Shaping a minibinder against a ribosome hibernation promoting factor

Our target is a ribosome hibernation promoting factor from Planctomycetota, or possibly one domain of it. The binder is a helical miniprotein of 72 residues.

Target sequence: MRIDVVGLKFELTDAIREYAESKSEKLTRYFDRTQMITIRLSERTKRAGEFDVEIVTDVEKHENFVSTASGDDLYLTIDSAVNKMSRQLTDFKEKLKLSSHHPDAPR

Starting binder: DEEVKRLAEKMLKKNPSKKDVMLVVHLRAEKLSKSKQREIRKLKKKAYLAGKRKDEAGFKKYVYQIAEVLLQ

Modelled complex:
């Protein structure tokens, strides 16, 4: 499983890359069929200090999941996009459990 | 005052880029009340924009103001 961080018209520092990677590592904990996560960071050319984050998650034998967020605080925007992706993966995992007709043990 | 100066200087020395300073601020702010987080967010934007226009004095001023909020 691989995590790629890509900056589009955006200076990607090691600290920003590491932050995005660290926040995204938890996504692999939700679903073990995750093959690749791509995080795209961009700053709007006409509005300095406004950011877009897109996350694409490749999952085995399924179409890619996509989440997006926008905001004026890069790290909060990364957090938002990751949280949206986390919800999608969690929901998909629950759907797989229901469709498999395999009962889960009570917690 | 003196504790604010130490925090601000530590943030400026430990992080070689202005974006990295904003990461340190982000991580410290996560544990604060939502009211303080909103205040920090406004100051972070001002600091970021000052850095983009190469206003070093303005950037440092906003970092000191952020340190004041973090130490309240």
């Amino acid at each position: 499983m691989r995590i790629d961080v890509v900056g589009l018209k955006f200076e990607l520092t090691d600290a920003i890359r590491e932050y995005a990677e660290s926040k995204s590592e938890k996504l692999t904990r939700y679903f073990d069929r995750t093959q690749m996560i791509t995080i795209r960071l961009s700053e709007r050319t006409k509005r300095a200090g406004e950011f877009d984050v897109e996350i694409v998650t490749d999952v085995e034998k399924h179409e890619n999941f996509v989440s997006t967020a926008s905001g004026d605080d890069l790290y909060l925007t990364i957090d938002s996009a990751v949280n949206k992706m986390s919800r999608q993966l969690t929901d998909f995992k629950e759907k797989l459990k229901l469709s498999s007709h395999h009962p889960d043990a009570p917690r | 005052d003196e504790e604010v100066k130490r925090l601000a200087e530590k943030m400026l020395k430990k992080n070689p880029s202005k974006k990295d300073v904003m990461l340190v601020v982000h991580l410290r702010a996560e544990k604060l009340s939502k009211s303080k987080q909103r205040e920090i967010r406004k100051l972070k934007k001002k600091a970021y924009l000052a850095g983009k226009r190469k206003d070093e004095a303005g950037f440092k001023k906003y970092v000191y103001q952020i340190a004041e909020v973090l130490l309240q």

Every structure and outcome here reflects a computed picture of the interface, and none is measured at the bench.

The site on the target has nonpolar and aromatic surface, including A15, I16, Y19, Y75 and L76 on helices and F51 on a strand. It is also rich in acids: D14, E18 and D79 on helices, E43 on a strand, and E50, D72 and D73 in loops.

The starting binder meets it with two helices. Helix 2 lays K19, D20, L23 and H26 against the target's helices. Helix 3 brings R41, K44, K45 and K52 to the acids, and Y48 and L49 to the region around target A48 and G49. Each round makes one or more swaps in the template, meaning the best binder so far.

Round 1. How does a variant with L23Y, E30I, K45Y and K52N compare with the template in affinity?

Prediction: It falls far short. In the template, L23 rests against target Y19 and Y75, E30 lies near the like charge of target D79, and K45 and K52 form salt bridges to target D72 and E43. The variant cannot be placed reliably on the target. Losing the bridges or crowding position 23 could be responsible, but the swaps cannot be judged separately.

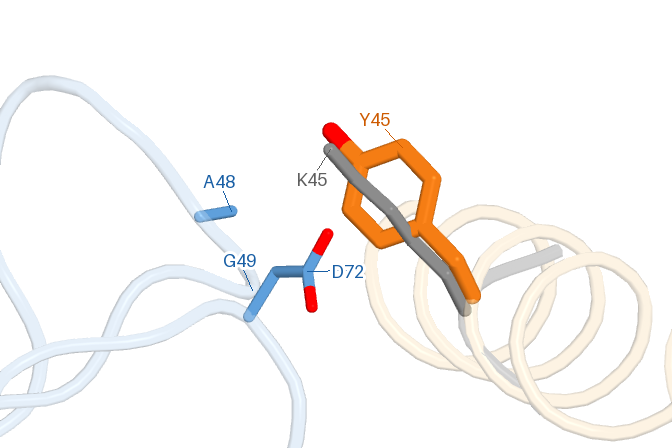
K45Y overlaid on the template's pose near target A48, G49 and D72, with the old side chain gray, the new one orange and target residues blue. In every panel, a dashed line is a polar contact in that particular model; the discussion ignores those that don't recur across predictions.

Round 2. Is H26I affinity-enhancing, affinity-reducing or affinity-neutral?

Prediction: Strongly affinity-reducing. H26, on helix 2, hydrogen-bonds to target Y19 and D79 while nestling among target Y19, Y75 and L76. With isoleucine, no dependable bound arrangement emerges. A branched hydrocarbon can neither make those bonds nor mimic a flat ring, and either loss may matter.

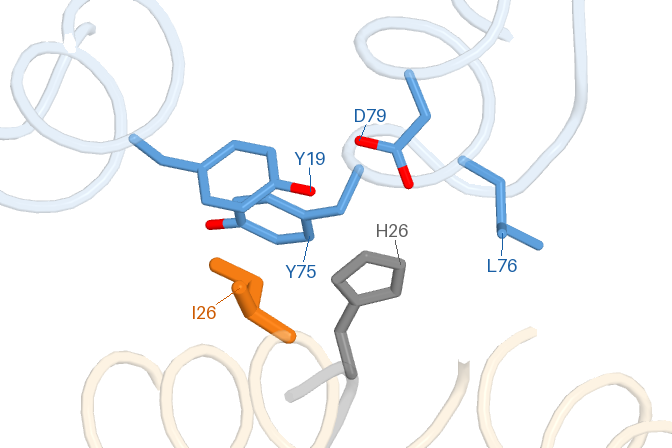
H26I overlaid on the template's pose, with target Y19, Y75, L76 and D79.

Round 3. With K19M, does the binder become less sticky toward the target?

Prediction: No, it becomes stickier. The lysine on helix 2 touches target I16 and hydrogen-bonds to the backbone of target E11. Methionine gives up that bond but lies against both I16 and Y75 of the target, and the backbone hydrogen bond to Y75 persists. This greasy spot seems to prefer an uncharged side chain. M19 joins the template.

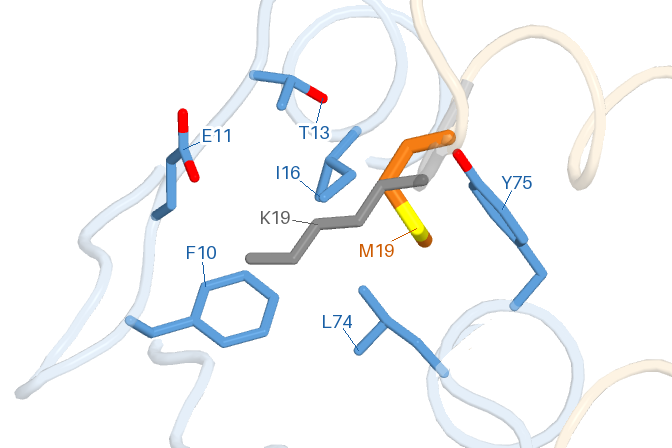
K19M among target F10, E11, I16, L74 and Y75.

Round 4. Where does M19F stand against the template in affinity?

Prediction: It matches the template closely. Phenylalanine keeps the contact with target I16 and the backbone bond, and trades packing against target Y75 for F10, F51 and L74. Elsewhere, binder M22 picks up target Y75 and binder K52 picks up target A48, while binder D20 leaves target A15. The spot apparently accepts either nonpolar side chain, and the wider reach brings no clear gain. M19 stays.

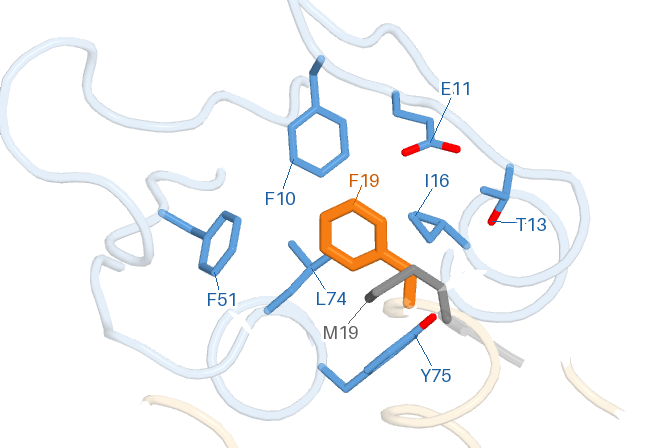
M19F among target F10, I16, F51, L74 and Y75.

Round 5. Should we class D20Y as enhancing, reducing or neutral for affinity?

Prediction: Affinity-enhancing. The aspartate on helix 2 touches only target A15. Tyrosine covers target D14 as well and hydrogen-bonds to target E18. The likely benefit is that a negative charge near target acids gives way to a neutral ring that can donate a hydrogen bond. Y20 is carried forward.

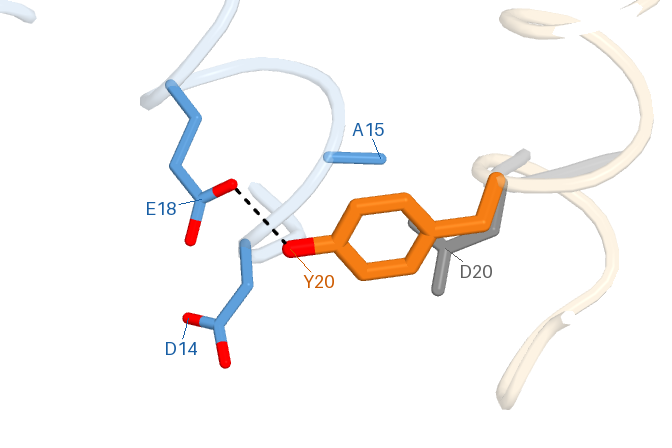
D20Y beside target D14, A15 and E18.

Round 6. Does E39R make the binder less sticky?

Prediction: No, it is about equally sticky. Position 39 is on helix 3, but neither glutamate nor arginine makes lasting contact there. Extra positive charge seems of little use without a partner, even against an acidic site. The template keeps E39.

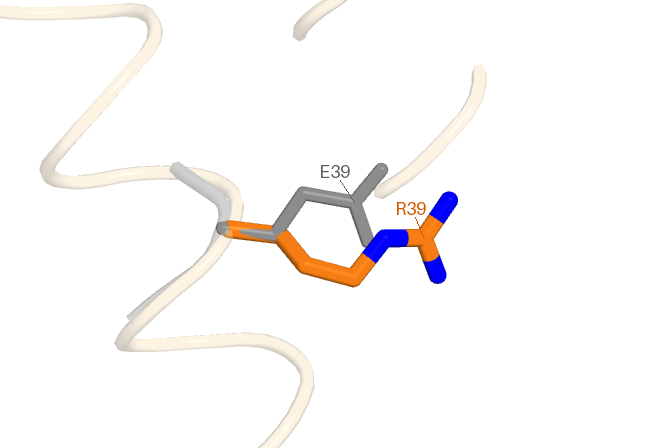
E39R, with no target residue near enough to draw.

Round 7. How does the affinity of K13E compare with the template's?

Prediction: The two are closely matched. This charge reversal runs the other way, on helix 1, and neither side chain engages the target. That probably explains the indifference, and K13 remains.

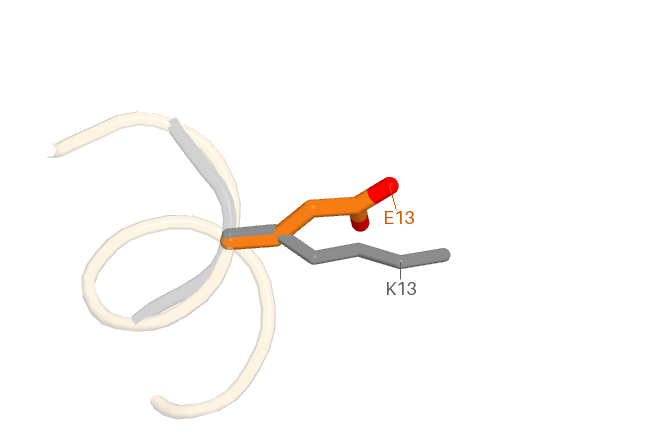
K13E, with no target residue close by.

Round 8. Which is Y48F: affinity-enhancing, affinity-reducing or affinity-neutral?

Prediction: Affinity-reducing. Both rings, on helix 3, sit against target E43, G49 and F51, but only tyrosine hydrogen-bonds to E43. Because the swap removes just the hydroxyl and the packing survives, that bond is the likely source of the difference. We keep Y48.

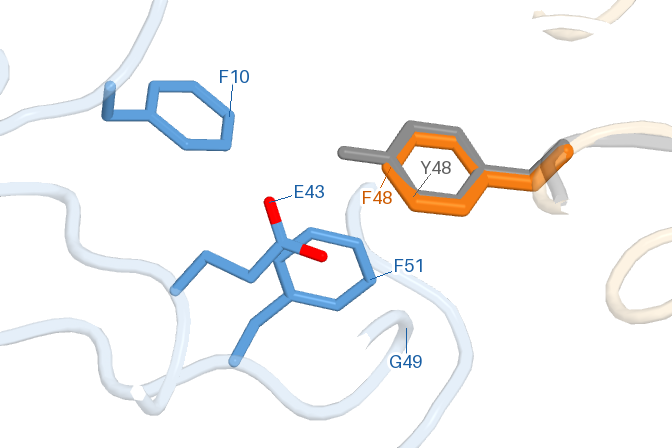
Y48F with target F10, E43, G49 and F51.

Round 9. Is the binder any less sticky with A67V?

Prediction: No, it holds about as well. Position 67 lies on helix 4 and has no consistent target contact before or after. The extra bulk appears to be tolerated, but the swap is not adopted.

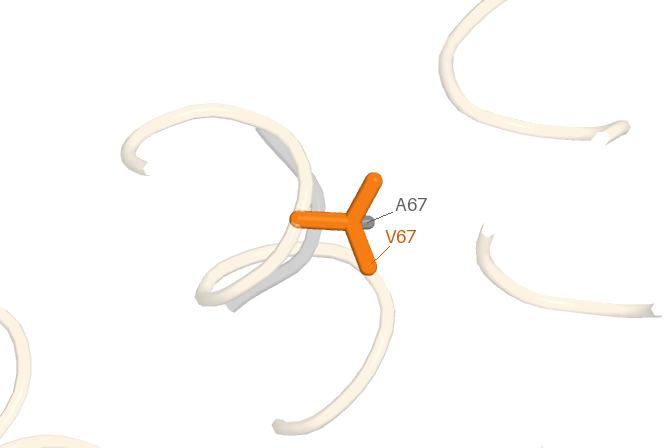
A67V, with no target residue within drawing range.

Round 10. How does Q37R measure up to the template in affinity?

Prediction: It comes out about level. Like the glutamine it replaces, this arginine finds no stable partner on the target. Being on helix 3, which does meet the target, is evidently not enough. The template is unchanged.

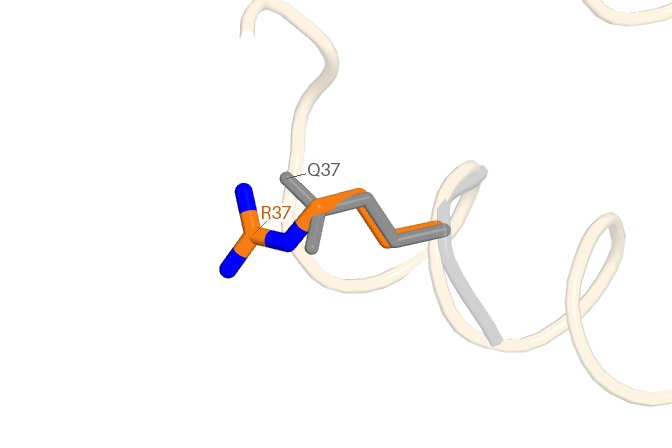
Q37R, with no target residue close enough to show.

Round 11. Taken together, do K10L, M19K, Y20D and K31S enhance affinity, reduce it or leave it alone?

Prediction: They reduce it greatly. Lysine at 19 still touches target I16, but the packing and backbone bond with target Y75 are gone. Aspartate at 20 loses target D14 and E18 and only grazes A15. Binder positions 10, on helix 1, and 31, in a loop, stay out of regular contact. Undoing two earlier gains is the natural suspect, although the other swaps may contribute.

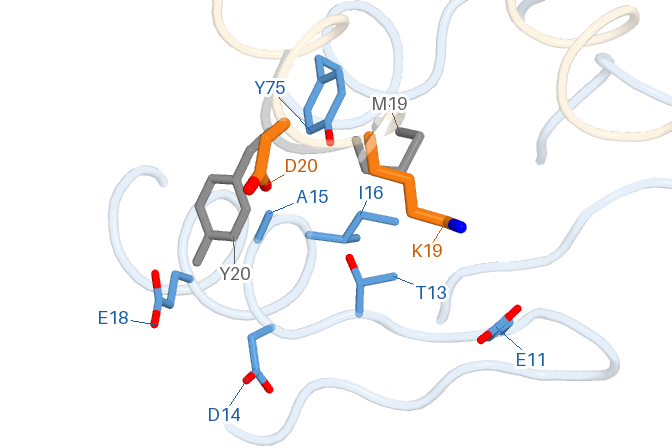
M19K and Y20D with target D14, A15, I16, E18 and Y75.

Round 12. With M19R, Y20P, L23Y and L49F, does the binder lose stickiness?

Prediction: Yes, a great deal. In the template, these positions cover target I16 and Y75 (M19), D14 and A15 (Y20), Y19 and Y75 (L23), and A48 (L49). The variant has no trustworthy placement, so its contacts are unknown. Arginine puts charge back in a greasy spot, proline may disturb helix 2, and the larger rings may not fit, but we cannot single out a cause.

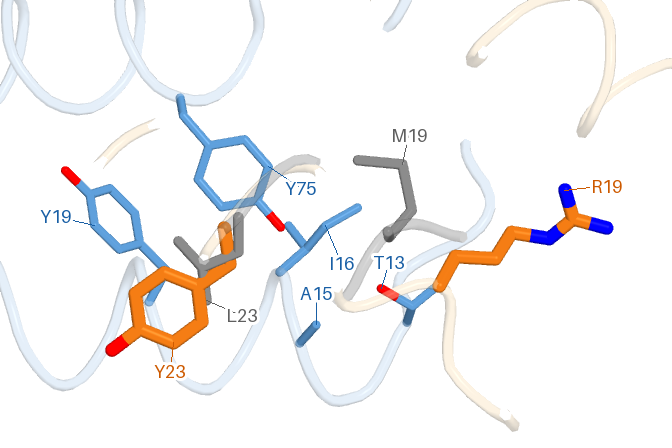
L23Y and M19R with target T13, A15, I16, Y19 and Y75.

Round 13. How does a binder carrying H26Y, E30W, R41Y and L49Q compare with the template in affinity?

Prediction: It falls far below, and how it would sit on the target is uncertain. The swaps replace H26, with its bonds to target Y19 and D79, along with R41 against target L76 and L49 against target A48. Three bulky new rings may overcrowd the interface. Any relief from removing the charge of E30 near target D79 is hidden, as in round 1.

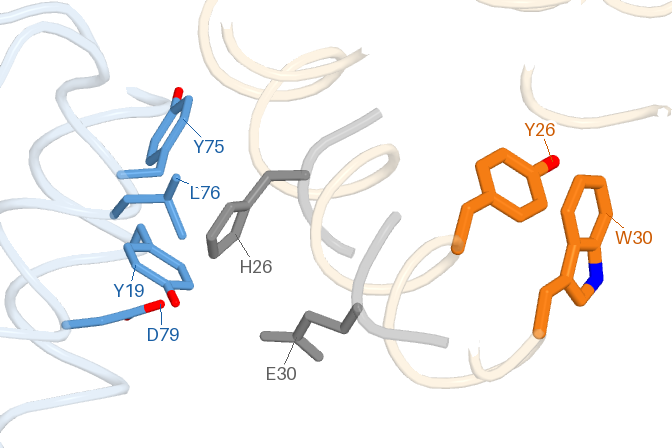
H26Y and E30W overlaid on the template's pose, with target Y19, Y75, L76 and D79.

Round 14. Does R38E loosen the binder's hold on the target?

Prediction: No, the hold is much the same. An added acid might seem risky against this site, but neither residue at this helix 3 position keeps contact with the target. R38 stays for this round.

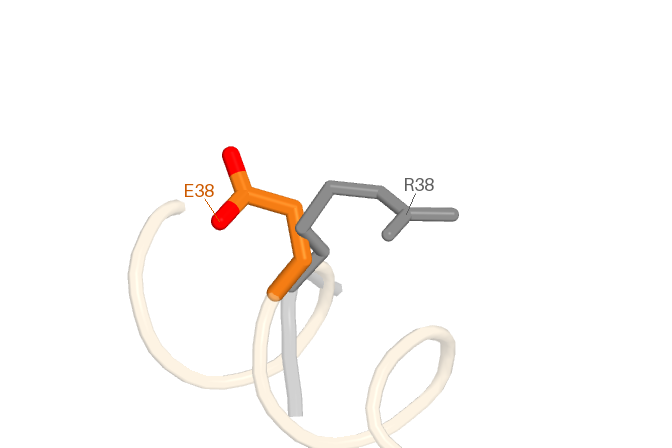
R38E, with no target residue near enough to appear.

Round 15. How does Y20F fare against the template in affinity?

Prediction: It falls short. Phenylalanine still touches target A15 but loses the hydrogen bond to target E18 and the contact with target D14. As at binder position 48, a bare ring seems insufficient, and here the hydroxyl may also help position the ring. Y20 is retained.

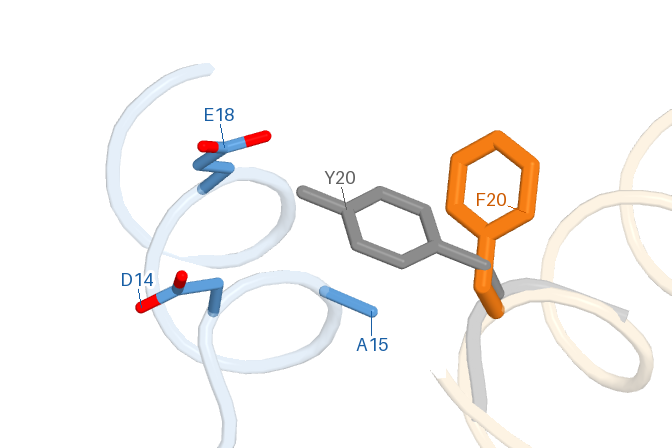
Y20F beside target D14, A15 and E18.

Round 16. How does the combination of K5E, V24A, Q37R and R38E compare with the template in affinity?

Prediction: It outperforms the template, and all four swaps are carried forward. The contacts do not explain why, since position 5 on helix 1, 24 on helix 2, and 37 and 38 on helix 3 never steadily touch the target. Q37R and R38E each change little alone, while K5E and V24A are untested alone, so the credit belongs to the set.

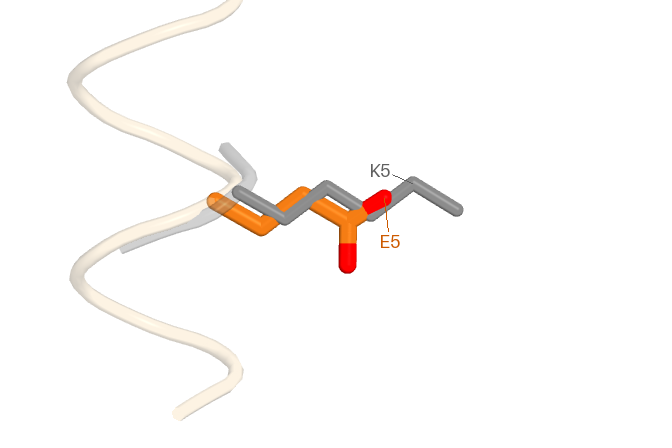
K5E, with no target residue close enough to draw.

Round 17. Is Y20D on its own affinity-enhancing, affinity-reducing or affinity-neutral?

Prediction: Affinity-reducing. Aspartate merely brushes target A15, giving up the tyrosine's contact with target D14 and its bond to target E18, and those acids probably repel it. This isolates one swap from round 11 and agrees with round 5. The template keeps Y20.

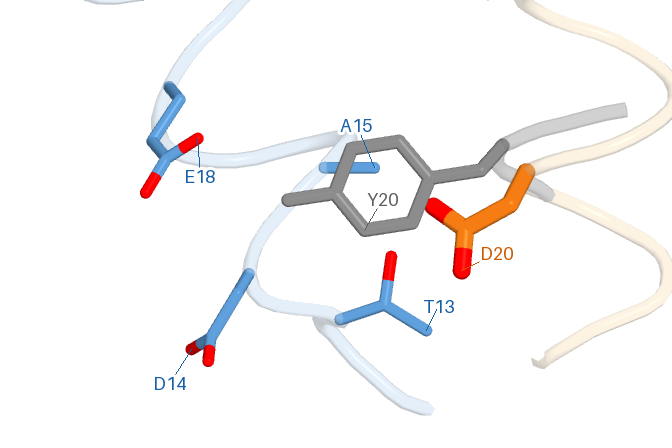
Y20D beside target T13, D14, A15 and E18.

The best design overall is the one from round 16, carrying K5E, K19M, D20Y, V24A, Q37R and R38E. It is predicted to bind far better than the starting binder, and its interface is modelled with confidence.

Final binder: DEEVERLAEKMLKKNPSKMYVMLAVHLRAEKLSKSKREEIRKLKKKAYLAGKRKDEAGFKKYVYQIAEVLLQ

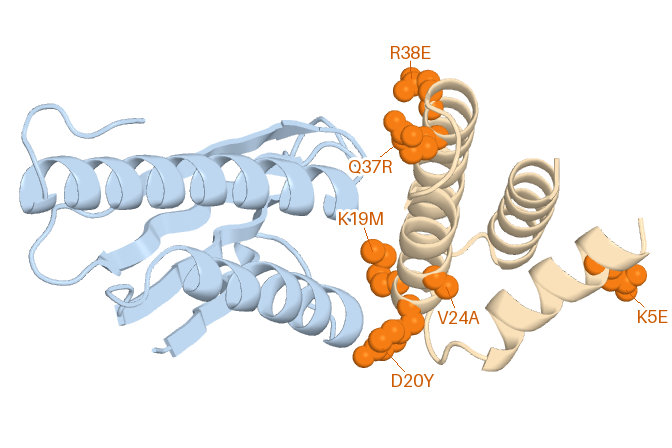
The final complex, with the target pale blue, the binder pale orange and the side chains that differ from the start as orange spheres.

So what does this target want from a binder? On helix 2, the predictions favor a nonpolar side chain at 19 against target I16, with methionine and phenylalanine doing about equally well. They favor tyrosine at 20, reaching target E18, and histidine at 26, bonding to target Y19 and D79. Between them, binder L23 covers target Y19 and Y75, though it is never changed alone.

On helix 3, the predictions favor tyrosine at 48, with its hydroxyl on target E43. The best design also keeps L49 against target A48 and positive side chains facing the acids: R41 and K45 at target D72, K44 at target D73, and K52 at target E43. Their individual worth is untested.

The predictions argue against charge at binder position 19, aspartate at 20, isoleucine at 26, stripping the hydroxyl from Y20 or Y48, and replacing several contact residues at once. Single swaps away from the contacts change little, although one group of them helps. Above all, the predictions favor side chains that cover the target's nonpolar surface and, where an acid lies alongside, offer it a hydrogen bond.